Interviewer: The target is a putative gamma-glutamylcyclotransferase from a Betaproteobacteria bacterium, possibly one domain of it: MIVDQSETGGRINVFTYGSLMLSFVFQRVAGRCPESIEAILDDWRRVRVDNETFPAAVPADGERVRGILWLGLSAHEIARLDQFEGEHYRRVTVRVRDFSGEDYAAEVYQWSRTDGLINEPWDIDWFKTVGIKDFSSKYL

The starting design is a 68-residue minibinder: SNPYSEEEIRAKMAEAIREIRRIIENGNFPEPMKDILYEVLEESIEAGQLREFEDFLEFVENLAIAYQ

In silico complex, binder last:
């Protein structure tokens, strides 16, 4: 058994829950496609953003978000993600767990405004079929 | 762990690449969108990961339907 080292040598993990869950999107933004695993962020919710096809996430006791944990990003890669997410999101540190129960420190982009959210769940399958055209024309 | 051999992975990637090219070329996309989709395909080829091609193939299939 390898002893778990909670300290990392400057590598950062990122948990994504919207368009950046798609590996080719992540590649375009970050400049590389890191190793990734499915993960769960407890005590958060993923909801619709008013008049947009992309979601937002905020703390919410008892709720959870299934997403993708991207492993081992550099500071330059993080800066590119920060630029892509823009001023409406703020990056915060959280703990996420994989499906085996292993726990990871990760960065997540939290909605930073007091308004703009619709209290309805955001649906990834809807995004991939209905929202896809608008997303592609604006953000690819 | 990956259930496919290296040869199977290469074959799957080659098939996905051919299908993605076919969809981009034949789809009812504006020329600027075709240009972007070809750029993404080339980036995916450079990355060389099967999951990326599977994600992108699903994406272009759905996008082609949206542009019909």
């Amino acid at each position: 058994m390898i002893v778990d080292q909670s300290e990392t040598g400057g590598r950062i993990n990122v948990f994504t829950y919207g368009s950046l869950m798609l590996s080719f999107v992540f590649q375009r933004v970050a400049g590389r496609c890191p190793e990734s695993i499915e993960a769960i962020l407890d005590d958060w919710r993923r909801v619709r953003v008013d008049n947009e096809t992309f979601p937002a996430a905020v703390p919410a006791d008892g709720e959870r978000v299934r997403g993708i944990l991207w492993l081992g990003l550099s500071a330059h890669e993080i800066a590119r993600l920060d630029q892509f997410e823009g001023e409406h999101y703020r990056r915060v540190t959280v703990r996420v767990r994989d499906f085996s129960g292993e726990d990871y420190a990760a960065e997540v982009y939290q909605w930073s405004r007091t308004d703009g959210l619709i209290n309805e769940p955001w649906d990834i399958d809807w995004f991939k079929t209905v929202g896809i055209k608008d997303f592609s024309s604006k953000y690819l | 762990s990956n259930p496919y051999s290296e040869e199977e992975i290469r074959a799957k990637m080659a098939e996905a690449i051919r299908e993605i090219r076919r969809i981009i070329e034949n789809g009812n996309f504006p020329e600027p969108m075709k240009d972007i989709l070809y750029e993404v395909l080339e980036e995916s080829i450079e990355a060389g990961q099967l999951r990326e091609f599977e994600d992108f193939l699903e994406f272009v299939e759905n996008l082609a339907i949206a542009y019909q």

How does it sit?

Designer: All the structures and outcomes here are predictions, plausible but unverified by measurement. The binder lays its second and third helices against the target. Its Val40, Phe56 and Phe59 gather around target Phe24, while its Glu39 and Glu43 form salt bridges with target Arg28. Farther along the third helix, binder Leu63, Ala66 and Tyr67 meet the target helix carrying Ile132, Lys133 and Ser136. Each trial is compared with the template, meaning the best design so far.

Interviewer: Is the K12R variant predicted to be a stronger binder?

Designer: No, it should bind about as well. Position 12 is in the binder's first helix, where neither lysine nor arginine keeps hold of the target, and the swap preserves the charge. The template stays.

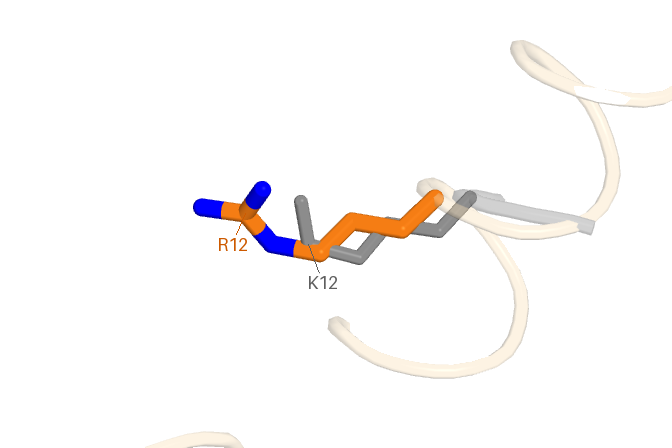
Close-up of K12R, with the old side chain gray and the new one orange; target residues, blue in these views, are too distant to appear. Throughout, dashed lines are the polar contacts of just the one model drawn; the discussion ignores those that don't recur across predictions.

Interviewer: True or false: R51Q strengthens predicted binding.

Designer: False; it is essentially unchanged. Arg51, in the binder's third helix, hydrogen-bonds to target Ser36, whereas glutamine only grazes target Ser23. That hydrogen bond appears dispensable, but there is no gain, so arginine remains.

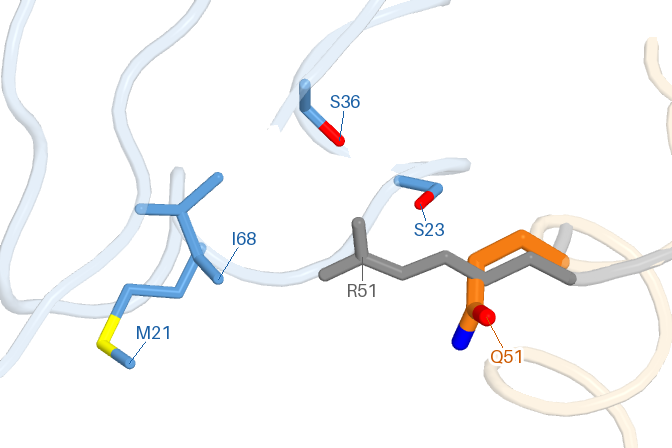
R51Q beside target Met21, Ser23, Ser36 and Ile68.

Interviewer: How would you classify the effect of R51T on modelled affinity: enhancing, neutral or detrimental?

Designer: Strongly detrimental. The variant has no reliable placement on the target. Losing the bond to Ser36 can hardly be the whole cause, since glutamine loses it too. Perhaps short, beta-branched threonine suits this helical position less well than the two longer, flexible side chains.

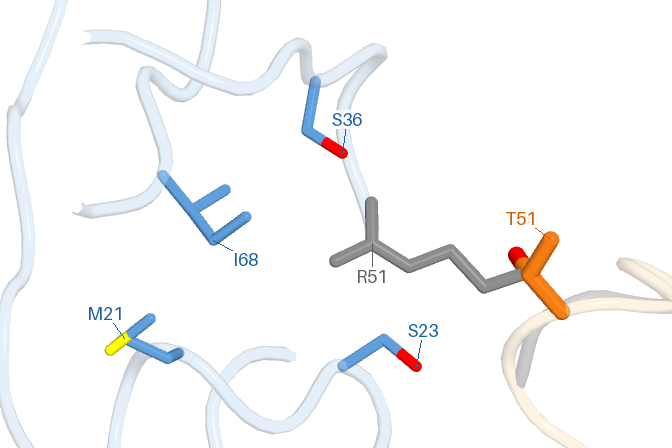
R51T laid onto the template's pose, with target Met21, Ser23, Ser36 and Ile68.

Interviewer: Is the A66L variant expected to bind more strongly?

Designer: Yes, more strongly. Near the end of the binder's third helix, alanine touches only target Lys133. Leucine reaches Val130 and Ile132 as well, and binder Phe59 picks up a contact with target Ser136. The larger side chain probably covers a hydrophobic patch that alanine leaves open. This becomes the template.

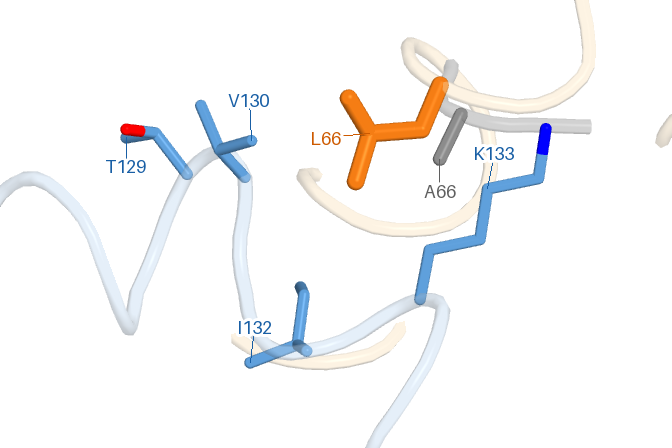
A66L with target Thr129, Val130, Ile132 and Lys133.

Interviewer: True or false: Q49K strengthens binding in the model.

Designer: True, predicted binding improves. Gln49, in the loop between the binder's second and third helices, only brushes target Cys33 in the current template. Lysine rests against Cys33 and forms a salt bridge with target Glu35, so its long stem and positive tip both seem useful. Lys49 joins Leu66 in the template.

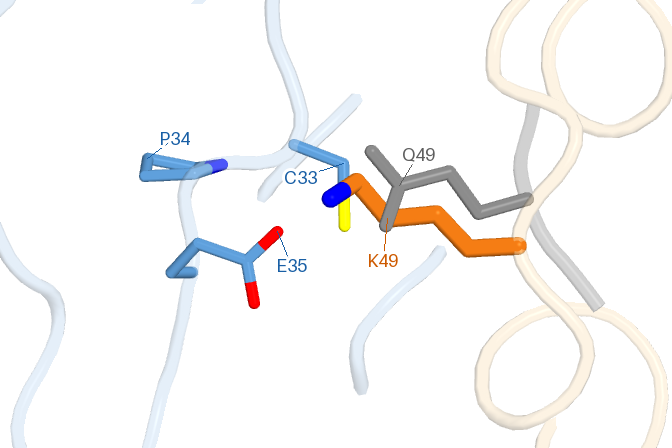
Q49K with target Cys33, Pro34 and Glu35.

Interviewer: Is F29I enhancing, neutral or detrimental for computed affinity?

Designer: Neutral. Neither phenylalanine nor isoleucine makes a lasting target contact from this binder loop, and both are hydrophobic. Phe29 is retained.

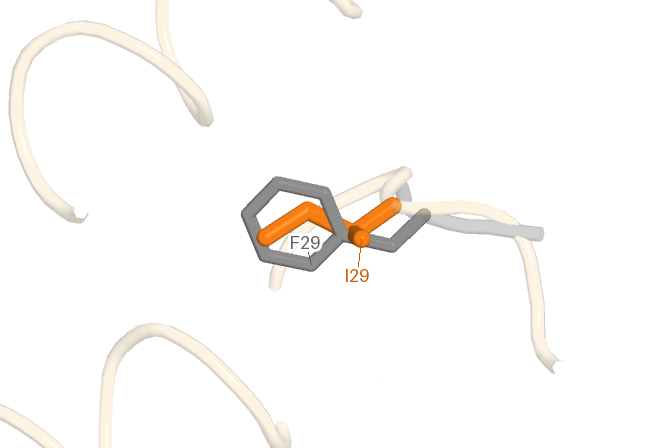
F29I, with no target residue near enough to draw.

Interviewer: Does N62Y make a stronger binder?

Designer: No, it is predicted to be much weaker, and the model cannot settle on a pose. Asn62, in the binder's third helix, hydrogen-bonds to the backbone of target Lys128. A bulky ring may be unable to fit so close to the target's main chain or to reproduce that bond.

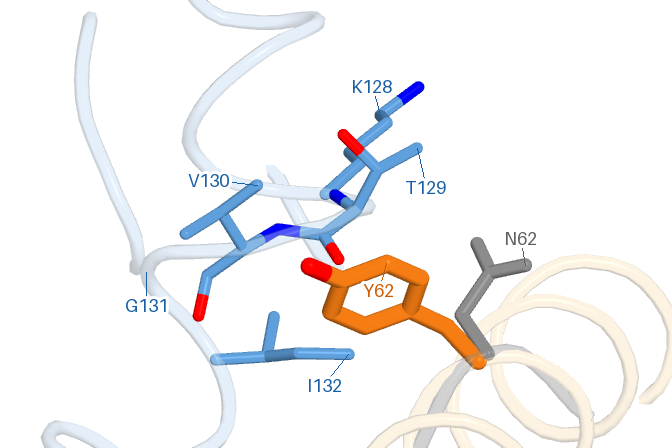
N62Y superimposed on the template's pose, near target Lys128, Thr129, Val130, Gly131 and Ile132.

Interviewer: True or false: F56T strengthens predicted binding.

Designer: False; it gets far weaker, with no dependable pose. Phe56, in the binder's third helix, lies against target Phe24. Threonine is small and partly polar, so it probably cannot replace the fit between those two aromatic side chains.

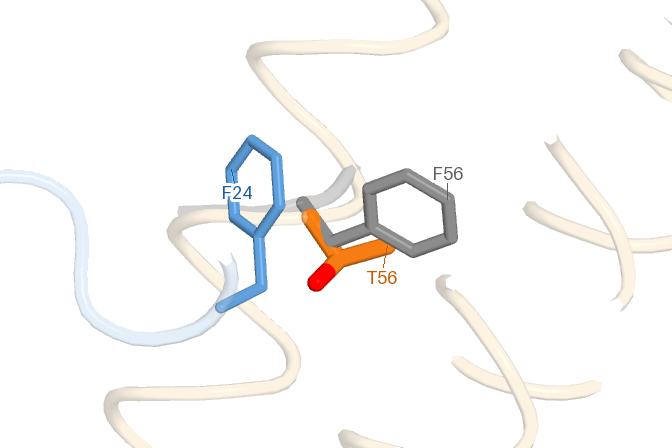
F56T laid onto the template's pose, beside target Phe24.

Interviewer: How would you classify E52Y?

Designer: Strongly detrimental to predicted affinity. Glu52, early in the binder's third helix, nestles against target Ser23, Phe24 and Gln27. Tyrosine keeps those contacts and adds Cys33, but binder Lys49 loses its packing on Cys33, and binder Asp55 its packing on Phe24. The ring seems to win its space at its neighbours' expense.

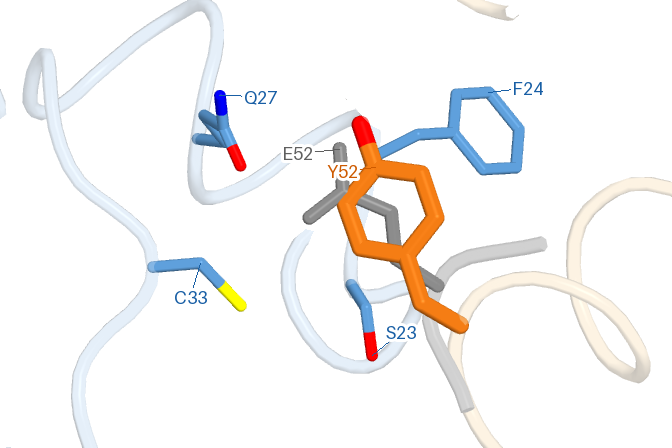
E52Y among target Ser23, Phe24, Gln27 and Cys33.

Interviewer: Is the L66A variant a stronger binder in the model?

Designer: No, it is predicted to be weaker. Going back to alanine gives up target Val130 and Ile132 and a backbone hydrogen bond to Lys133, leaving only packing against Lys133. Binder Arg51 also loses its bond to target Ser36. A salt bridge gained between binder Glu58 and target Lys128 apparently does not compensate. Leucine stays, its advantage holding with Lys49 present.

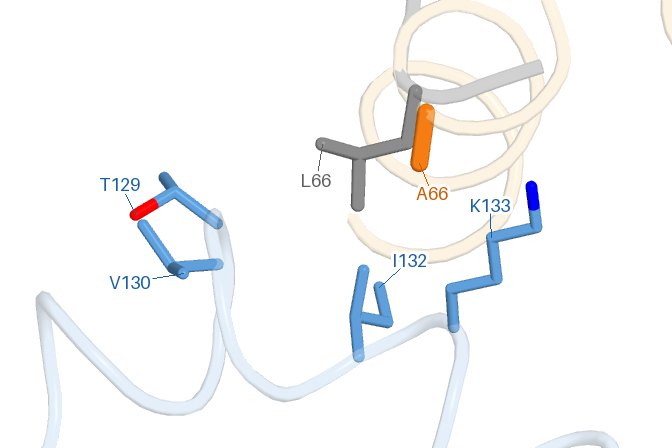
L66A with target Thr129, Val130, Ile132 and Lys133.

Interviewer: True or false: V40D strengthens computed binding.

Designer: False; it weakens sharply, and the binder's placement becomes uncertain. Val40, in the binder's second helix, sits against target Phe24 and Arg28. Aspartate could in principle pair with the arginine, but burying a charge beside Phe24 likely costs more than that would return.

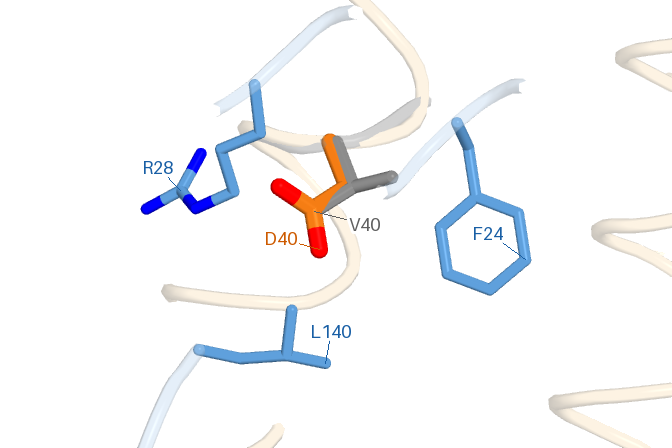
V40D placed on the template's pose, with target Phe24, Arg28 and Leu140.

Interviewer: Enhancing, neutral or detrimental: what is the prediction for L63I?

Designer: Detrimental, by a wide margin. From the binder's third helix, Leu63 touches target Ile132, Lys133 and Ser136; isoleucine keeps only Ile132. Binder Met33 comes away from Ser136 and binder Leu66 from Ile132, although the Glu58 salt bridge to target Lys128 appears. The two side chains are isomers, so shape is the likely issue: branching nearer the backbone seems to unsettle this whole cluster.

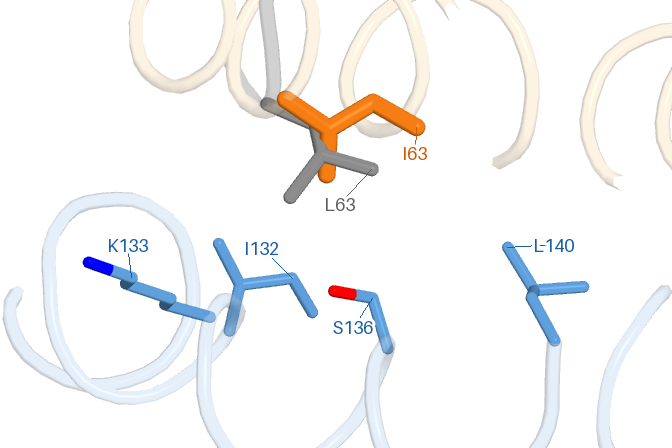
L63I with target Ile132, Lys133, Ser136 and Leu140.

Interviewer: Is the F59Y variant expected to be a stronger binder?

Designer: No, it should bind about as well. Phe59, midway along the binder's third helix, contacts target Phe24, Ile132, Ser136 and Leu140. Tyrosine keeps the hydrophobic partners, adds Leu22 and hydrogen-bonds to Ser136. That bond may only repay the cost of taking a hydroxyl out of water. The template keeps phenylalanine.

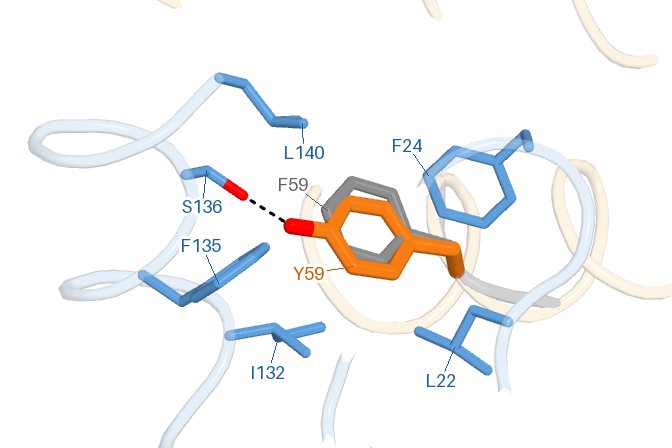
F59Y with target Leu22, Phe24, Ile132, Phe135, Ser136 and Leu140.

Interviewer: True or false: F56W strengthens binding.

Designer: False; predicted binding gets much weaker. Tryptophan still meets target Phe24, but binder Lys49 loses its packing on target Cys33, Arg51 its bond to Ser36, and Glu52 its contact with Gln27. The larger ring may push this end of the helix out of place. Taken with threonine, it suggests a space closely matched to phenylalanine.

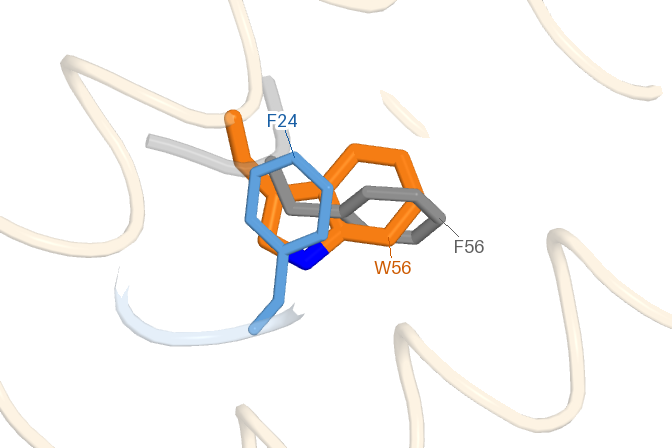
F56W beside target Phe24.

Interviewer: How would you classify the modelled effect of E52D on affinity?

Designer: Detrimental. Aspartate keeps the charge but is one carbon shorter. It hydrogen-bonds to target Ser23, which binder Arg51 now also leans on, but it no longer touches target Phe24 or Gln27. The new polar bonds seem a poor exchange for that packing.

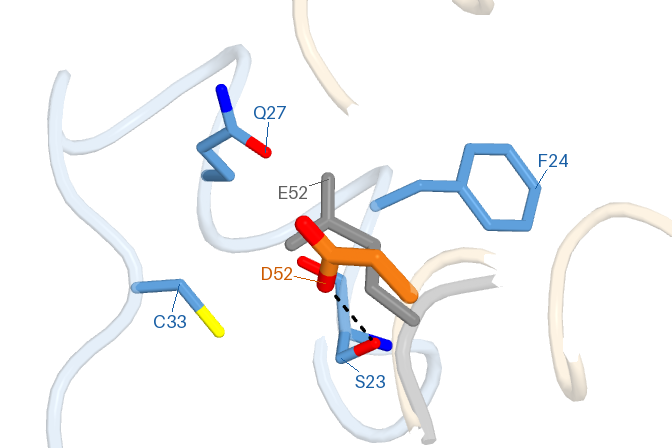
E52D with target Ser23, Phe24, Gln27 and Cys33.

Interviewer: Is the Y67Q variant predicted to bind more strongly?

Designer: No, far more weakly, and no convincing pose emerges. Tyr67, at the end of the binder's third helix, rests on target Lys133. An aromatic ring gives a lysine's hydrocarbon stem a broad surface that glutamine lacks, though this contact alone does not clearly explain so large a loss.

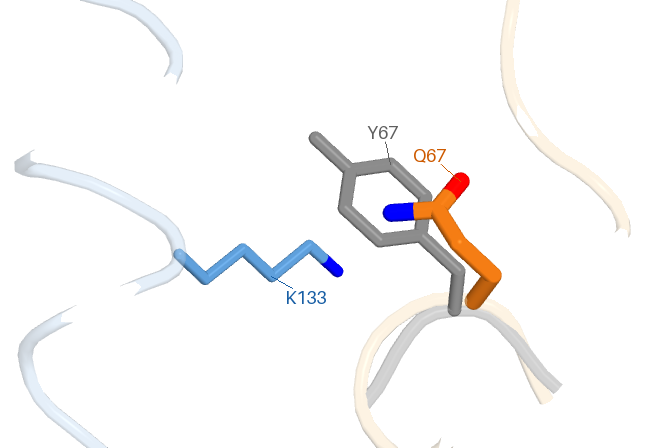
Y67Q laid onto the template's pose, beside target Lys133.

Interviewer: True or false: S5T strengthens predicted binding.

Designer: False; it is essentially unchanged. In this loop near the binder's N-terminus, neither serine nor the similar threonine engages the target steadily. Serine stays.

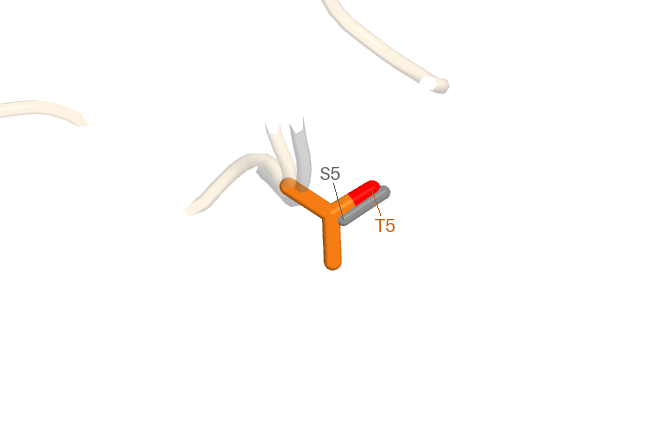
S5T, with no target residue close enough to show.

Interviewer: Is E52V enhancing, neutral or detrimental?

Designer: Enhancing, by the prediction. Valine gives up glutamate's contacts with target Ser23 and Gln27, keeps Phe24 and gains Cys33. Binder Arg51 settles against Ser23 and makes a backbone hydrogen bond with it. The site appears to prefer compact, nonpolar packing: aspartate loses Phe24, while tyrosine reaches both Phe24 and Cys33 but disturbs its neighbours. Val52 enters the template.

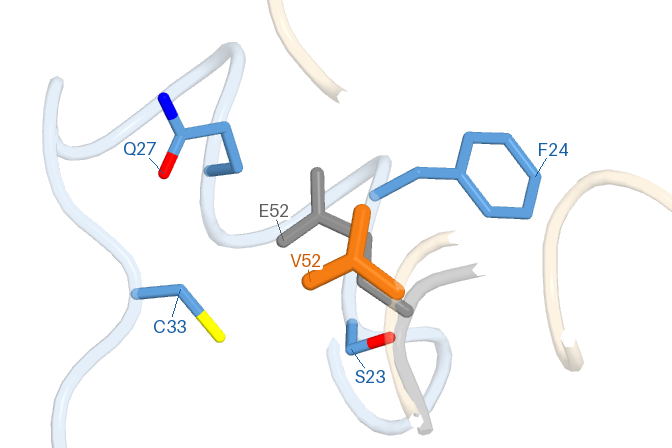
E52V with target Ser23, Phe24, Gln27 and Cys33.

Interviewer: Does M33R make a stronger binder?

Designer: No, a much weaker one in the model. Met33, in the binder's second helix, lies against target Ser136 and Ser137. Arginine finds no stable partner, and the pose shifts. Binder Glu43 loses its backbone bond to target Gln27 and its packing on Arg28, and binder Arg51 loses its backbone bond to Ser23. A charged tip may be unwelcome where methionine fits snugly.

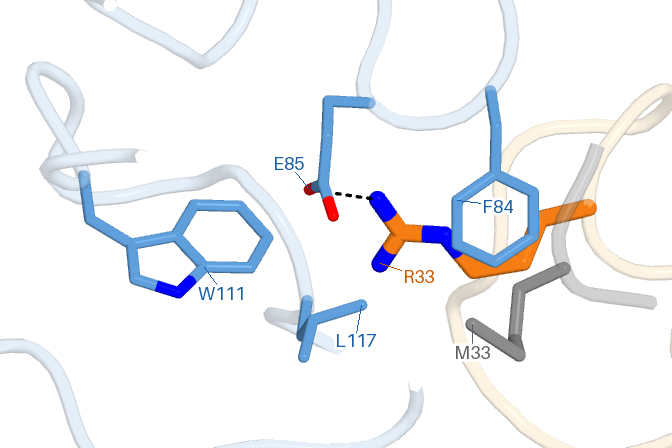
M33R with the old binder laid onto the new pose, showing target Phe84, Glu85, Trp111 and Leu117.

Interviewer: Which design comes out best overall?

Designer: The one carrying Q49K+E52V+A66L. It is predicted to bind far better than the start, with a confidently modelled interface.

Its sequence is: SNPYSEEEIRAKMAEAIREIRRIIENGNFPEPMKDILYEVLEESIEAGKLRVFEDFLEFVENLAILYQ

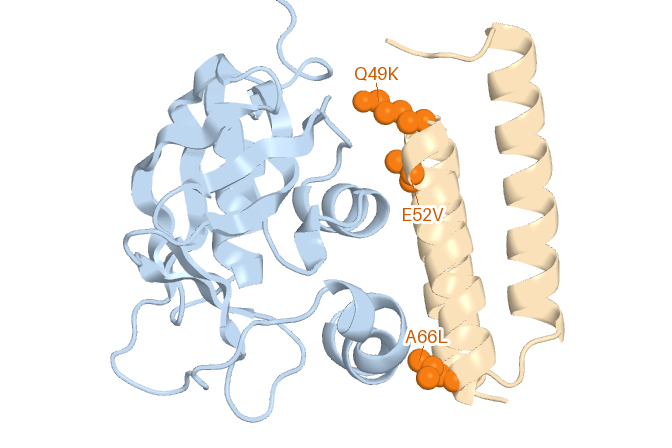
The final complex, with the target pale blue, the binder pale orange and the side chains that differ from the start as orange spheres.

Interviewer: What does this target want from a binder?

Designer: The predictions favor close-fitting hydrophobic side chains around target Phe24: valine at binder positions 40 and 52, phenylalanine at 56, and phenylalanine or tyrosine at 59. Along the target helix from Val130 to Ser137, they favor binder leucines at 63 and 66, tyrosine at 67 and methionine at 33.

Polar contacts border that core. Binder Lys49 pairs with target Glu35, and compact Asn62 bonds to the backbone of target Lys128. Binder Glu39 and Glu43 pair with target Arg28, and Asp55 bonds to target Ser23, though no trial tests those three. Position 51 accepts arginine or glutamine.

The predictions argue against aspartate at 40 or 52, arginine at 33, oversized rings at 52, 56 or 62, threonine at 51 or 56, isoleucine at 63, and trimming 66 or 67. Conservative mutations away from the interface change little. At the interface, they favor side chains that add packing or pair a charge while leaving their neighbours' contacts intact.